Client: My target is the biotin carboxyl carrier protein of acetyl-CoA carboxylase from Lactobacillaceae: MNEQEIERLVDKFERSSLNEMQISDNNFKLLLTKPHHSNAANSAAPVATSAPVQTAEAPTEDGAVVPAPLVGLVYLAAQPGKPVFKSVGDQVKAGDVVCLIEAMKVVNEVKSPYDGILREVLVEDGSLVEYDQPLFRIEKN

The starting design is an 84-residue minibinder: SNLAREMLMYIYEIAVSKDKKARKELIEKLEELAEEFGEEAKKKAKKFKKHLEEFEKDEDDEKAYRKAQKAQNELIRYVRKNAN

Co-folded model of the target and the binder:
Amino acid sequence: MNEQEIERLVDKFERSSLNEMQISDNNFKLLLTKPHHSNAANSAAPVATSAPVQTAEAPTEDGAVVPAPLVGLVYLAAQPGKPVFKSVGDQVKAGDVVCLIEAMKVVNEVKSPYDGILREVLVEDGSLVEYDQPLFRIEKN
Amino acid sequence: SNLAREMLMYIYEIAVSKDKKARKELIEKLEELAEEFGEEAKKKAKKFKKHLEEFEKDEDDEKAYRKAQKAQNELIRYVRKNAN
Repeated sequence: MNEQEIERLVDKFERSSLNEMQISDNNFKLLLTKPHHSNAANSAAPVATSAPVQTAEAPTEDGAVVPAPLVGLVYLAAQPGKPVFKSVGDQVKAGDVVCLIEAMKVVNEVKSPYDGILREVLVEDGSLVEYDQPLFRIEKN
Repeated sequence: SNLAREMLMYIYEIAVSKDKKARKELIEKLEELAEEFGEEAKKKAKKFKKHLEEFEKDEDDEKAYRKAQKAQNELIRYVRKNAN
């Protein structure tokens, strides 16, 4: 992305009610977050260490990622107002539906390829996800 | 400089669009960018457009949808690998 496109995305993100937005390709990864709980300096405080996240970075040893099989809008529940398919801490079996991705008005089920325990939801409900974007982190059994 | 990123933005916009007319306009713009990007990108964009149009003529045609989806993923992969 050029600087003008980045500035437009940042500006739209700041004015939106979104708390997090991630865009990535082979050469470029952009993650935007808003402080919602702590002061803004604290949410940016993880200096640019290669592992800018704190305690959770260590768990990557057991984390398997469920990637997006297509680009589209992700939905974490079958319908608005219904419980999500899986919550953090839930047991997941291979083949279980973990979310939906809507593309070109067609709803696609995303199924976990792993047995395990859901440890992280890496996307926001209703957000745009890219092809191969990490959606969930599952600790395999 | 950012032709690859612009193409990816159009691909994403097509995916989230709920309007056939909007998708038609977006895919035409994507083809223009793909032609500027290179012959292989042009070829992949045409394949994507072909299958998207097949799906849009018969939205119950799951095979056409999946072919469009596959072509879209192949174009994304190509554009990413050749984005410098």

How does it sit?

Consultant: Every structure and outcome here is computed, not measured. Binder helix 1 lies against target V71, L73, L128 and E130, and the following loop reaches target E102 and K105. Helices 2 to 4 gather around target M104, while helix 4 also runs past target L70 to Y131. Mutations are always in the binder, and each mutant is compared with the parent, the best design so far.

Client: I need something at least as good as the parent. Does K18→R + F55→Y + Q69→D clear that bar?

Consultant: No, it is predicted to fall short. Loop residue 18 keeps its salt bridge to target E102. Position 55 in helix 3 trades contact with target V106 for a hydrogen bond to the target M104 backbone. D69 in helix 4 puts a charge against hydrophobic target L70, a possible cost.

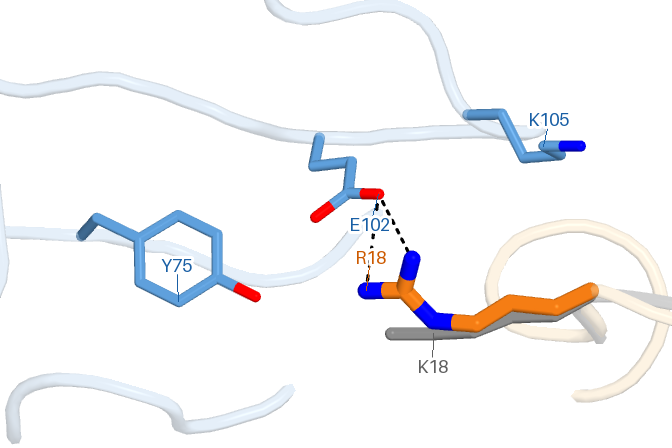
K18→R near target Y75, E102 and K105, with the old binder laid onto the new pose; the old side chain is gray, the new orange and target residues blue. Only one of the repeated predictions is pictured each time, with dashes for its possible hydrogen bonds; a bond that most other predictions lack is treated as absent in the text.

Client: Would K18→R + F55→Y alone lose grip?

Consultant: No, its predicted grip stays about the same. The pose shifts, and binder Y55 reaches both target V106 and the M104 backbone. That points to Q69→D as the previous mutant's liability. The parent is unchanged.

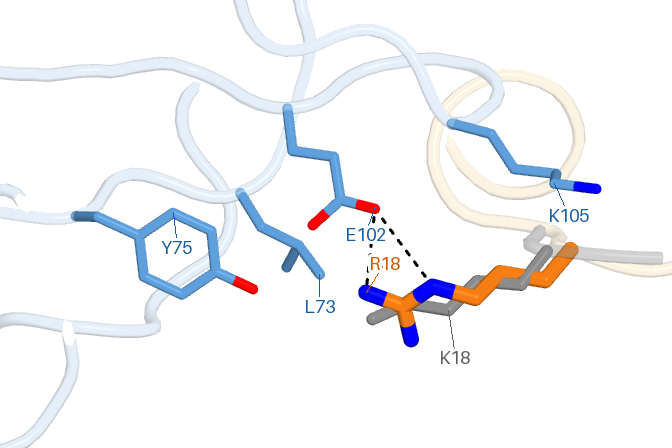
K18→R near target L73, Y75, E102 and K105.

Client: Does R5→E + R23→I strengthen or weaken the complex?

Consultant: Neither appreciably, by prediction, so the parent stays. Position 5 in helix 1 has no stable contact either way, and position 23 in helix 2 lets go of target M104. Binder Y12 loses its hydrogen bond to target E130, but a new salt bridge from binder E59 to target K105 may compensate.

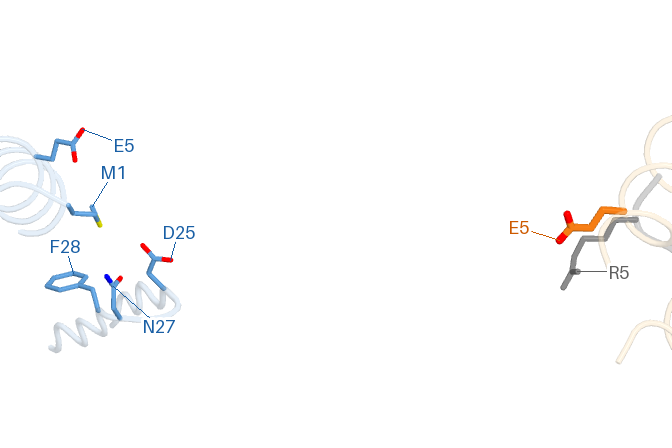
R5→E with target M1, E5, D25, N27 and F28.

Client: If we make A15→R + L52→V, do we lose affinity?

Consultant: Yes, predicted affinity falls sharply, and no reliable pose emerges. In the parent, A15 in helix 1 nestles against target V71 and forms a backbone hydrogen bond with target M104, which L52 in helix 3 also touches. Arginine may crowd that spot, or the shorter valine may withdraw support.

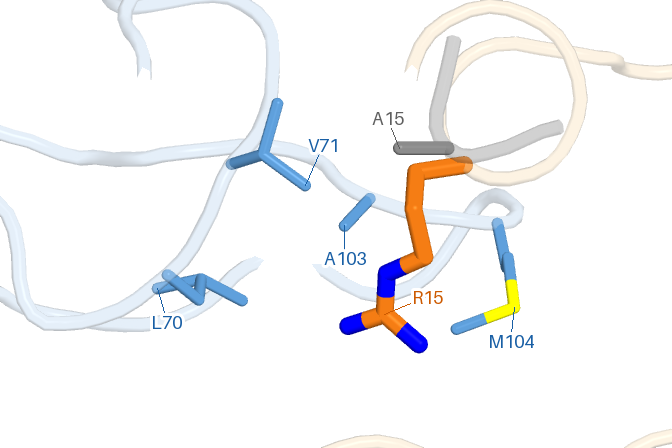
A15→R laid onto the parent's pose, near target L70, V71, A103 and M104.

Client: What is the prediction for complex formation with V16→I + R77→F?

Consultant: It is predicted to be disfavored. I16 in helix 1 still meets target L73, but position 77 in helix 4 loses both its hydrogen bond and its packing with target Y131, the likelier cause.

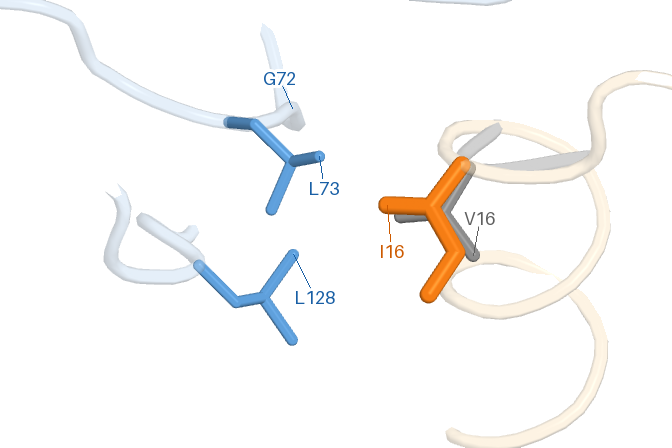
V16→I near target G72, L73 and L128.

Client: Does N2→F + A15→Y + Q72→E at least match the parent?

Consultant: No, it is predicted to fall far short, with no dependable placement. The parent's N2 in helix 1 has no lasting contact, and its Q72 in helix 4 only grazes target V71. Bulk at position 15 is again the suspect, though it isn't isolated.

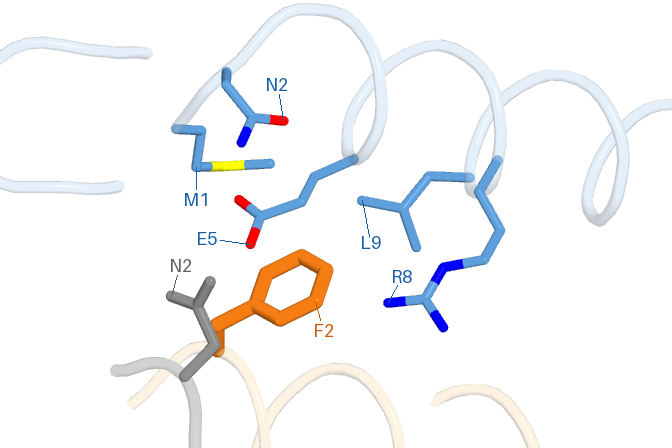
N2→F with target M1, N2, E5, R8 and L9.

Client: Would K18→R + Q69→M loosen the grip?

Consultant: No, the modelled grip is about the same, and the parent stays. R18 preserves the bridge to target E102. M69 touches target L70 and M104, and seems to suit this greasy patch better than aspartate. Target M104 also gains binder F48 as a neighbor but loses binder Y65.

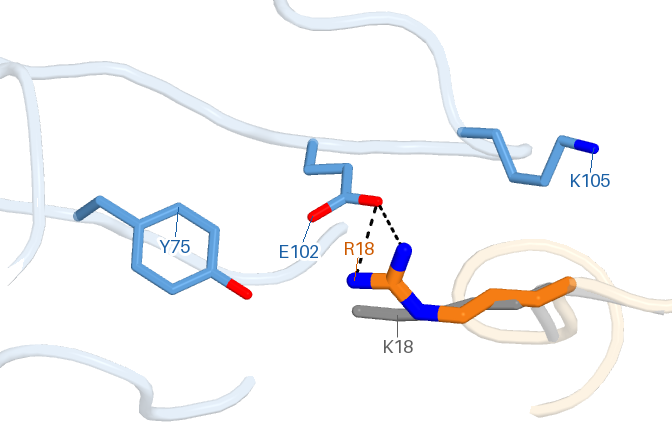
K18→R near target Y75, E102 and K105.

Client: Is the complex stronger or weaker with N2→L + I76→A?

Consultant: Much weaker, the prediction says. Position 2 remains uninvolved, while shortening I76 in helix 4 removes its contact with target Y131, and the pose shifts. That ring probably needs a substantial hydrophobic partner.

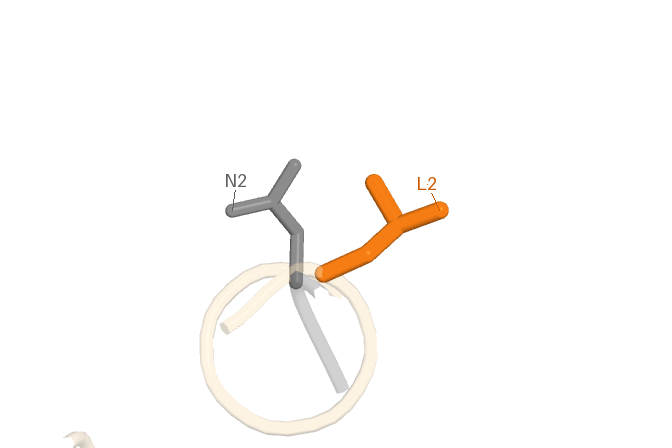
N2→L, with the old binder laid onto the new pose and no target residue close enough to draw.

Client: Does L8→R + Y12→G + V16→I cost affinity?

Consultant: No, predicted affinity rises, and this mutant becomes the parent. All three sit in helix 1. Where L8 has no regular partner, R8 forms a salt bridge with target E130. Glycine gives up Y12's hydrogen bond to that glutamate and only skims target V71 and L128, while I16 holds target L73. The pose shifts. Removing the ring may make room for arginine, but the credit can't be divided.

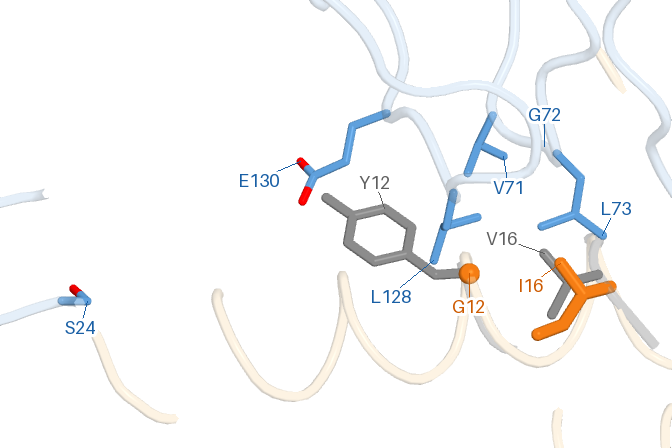
Y12→G + V16→I near target V71, L73, L128 and E130.

Client: Is R8→L + Y65→R + Q69→D as good as this new parent?

Consultant: No, it is computed to be far worse, with no trustworthy pose. Leucine cannot bridge to target E130, and aspartate returns at 69. The parent's Y65 in helix 4 covers target M104 and V106 and hydrogen-bonds to target N108 and the A103 backbone, a role flexible arginine probably fills poorly.

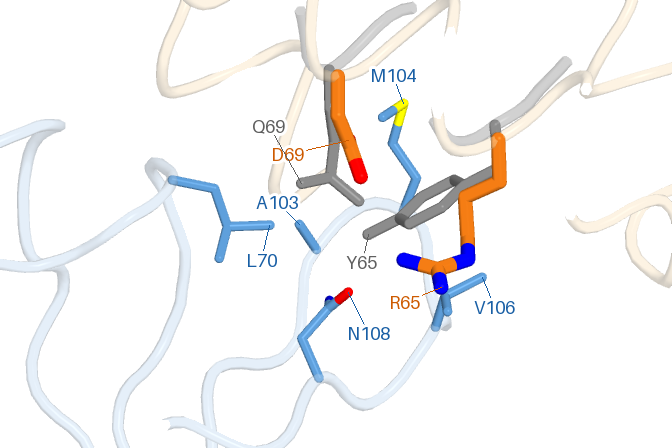
Y65→R + Q69→D laid onto the parent's pose, near target L70, A103, M104, V106 and N108.

Client: Would R8→L + K18→Y + Y65→F lose its hold?

Consultant: Yes, its expected hold loosens greatly, and the pose moves. Y18 rests against target K105, which this parent's K18 only brushes. F65 meets target L70, M104 and V106 but lacks tyrosine's hydrogen-bonding hydroxyl. The bridge from position 8 to target E130 goes too, so either polar loss could matter.

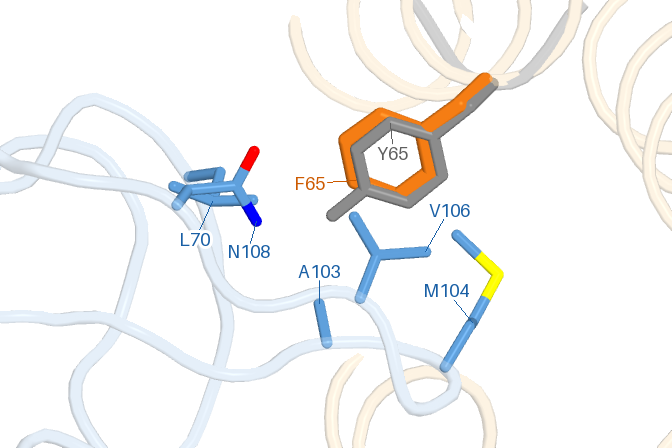
Y65→F near target L70, A103, M104, V106 and N108, with the old binder laid onto the new pose.

Client: Does R8→Y + A15→I + N73→I strengthen or weaken binding?

Consultant: It weakens predicted binding. Target E130 loses its salt bridges from binder positions 8 and 80. Position 73 in helix 4 still touches target Y131 but drops its hydrogen bond to the target P69 backbone. I15 keeps alanine's contacts and adds packing with target A103 and M104, so the lost polar bonds look more responsible.

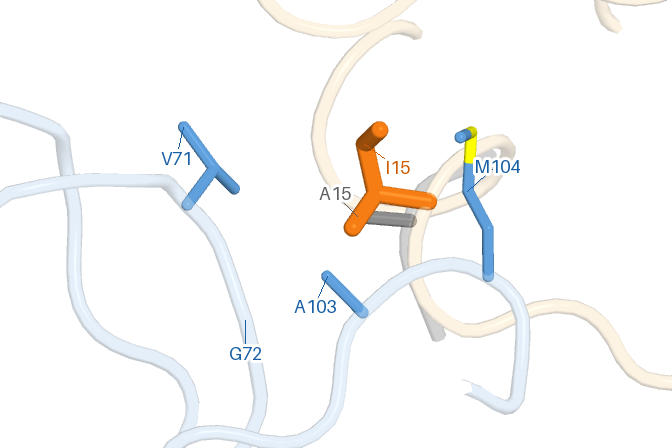
A15→I near target V71, G72, A103 and M104, with the old binder laid onto the new pose.

Client: With I11→A + A15→F + R77→Q, do we lose affinity?

Consultant: Yes, computed affinity drops steeply, leaving the placement uncertain. The parent's I11 in helix 1 lightly touches target V71, and its R77 bonds to target Y131. A ring at 15 plausibly obstructs the close backbone approach, though replacing R77 may contribute.

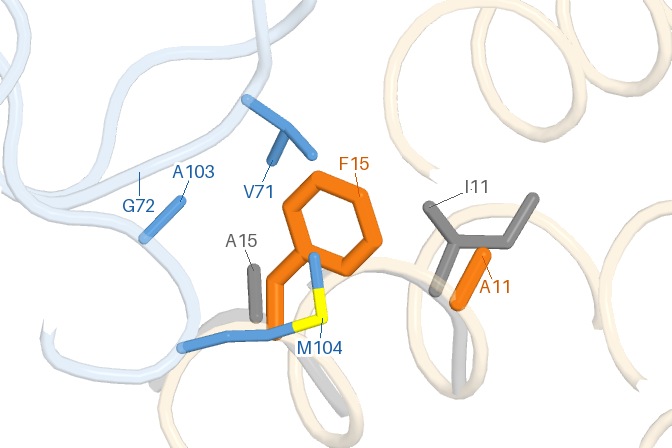
I11→A + A15→F laid onto the parent's pose, near target V71, G72, A103 and M104.

Client: How should F55→W + R77→D + R80→L affect complex formation?

Consultant: It is predicted to be less favorable. In a shifted pose, W55 meets target M104 instead of V106. D77 scarcely reaches target Y131, and position 80 in helix 4 loses its salt bridge to target E130 and its hydrogen bond to the Y131 backbone. Removing positive charge beside this acidic loop probably hurts.

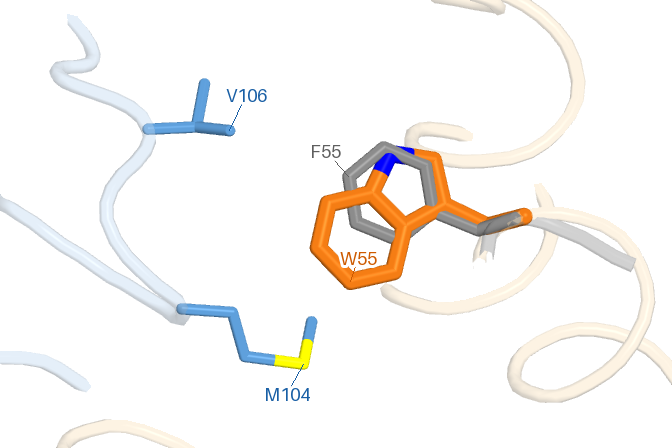
F55→W near target M104 and V106, with the old binder laid onto the new pose.

Client: Does K18→R + Q72→L clear the parent's bar?

Consultant: Yes, it is predicted to surpass it, and both mutations carry forward. R18 restores the salt bridge to target E102 and the packing against K105. L72 touches target V71 less than glutamine does, while binder F48 gains contact with target M104. Arginine may help here because this parent's lysine, unlike the original's, lacks the bridge, but Q72→L could also contribute.

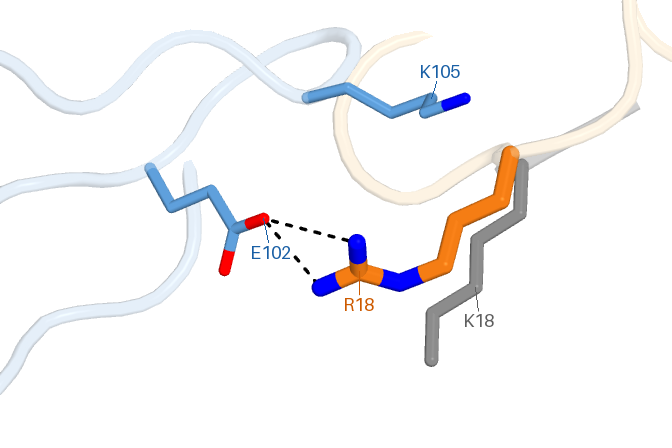
K18→R near target E102 and K105.

Client: Would R23→M + Y65→R + I76→L lose grip?

Consultant: Yes, its predicted grip is far looser, with no convincing pose. In the parent, R23 and Y65 flank target M104, and I76 supports target Y131. Losing Y65's ring and hydrogen bonds is a plausible cause, but there are no new contacts to confirm it.

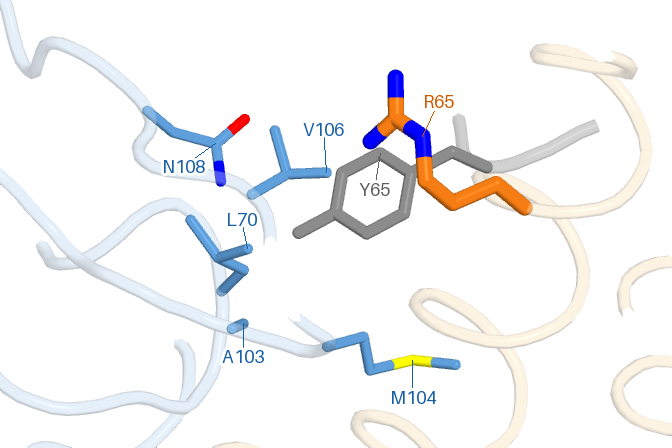
Y65→R near target L70, A103, M104, V106 and N108.

Client: Which design is best overall?

Consultant: The one carrying L8→R + Y12→G + V16→I + K18→R + Q72→L, predicted to be far better than the start, with a confidently modelled interface: SNLAREMRMYIGEIAISRDKKARKELIEKLEELAEEFGEEAKKKAKKFKKHLEEFEKDEDDEKAYRKAQKALNELIRYVRKNAN

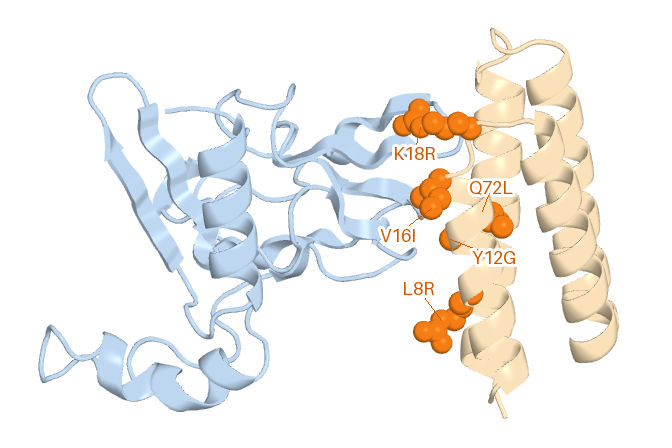
The final complex, with the target pale blue, the binder pale orange and side chains that differ from the start as orange spheres.

Client: So what does this target want from a binder?

Consultant: The mutations come in groups, so the roles are inferred. The predictions favor a hydrophobic center, with binder I11, I16, F48, L52 and F55 covering target V71, L73, M104 and V106. Small A15 lets the backbones meet, and Y65 supplies both a ring and a hydroxyl. Around that center, binder R8 and R80 pair with target E130, binder R18 pairs with target E102, and binder N73, I76 and R77 hold target Y131.

In the binder, the predictions argue against arginine or aromatics at 15, aspartate at 69, alanine at 76, replacing Y65, and stripping away the arginines that face target E130 and Y131.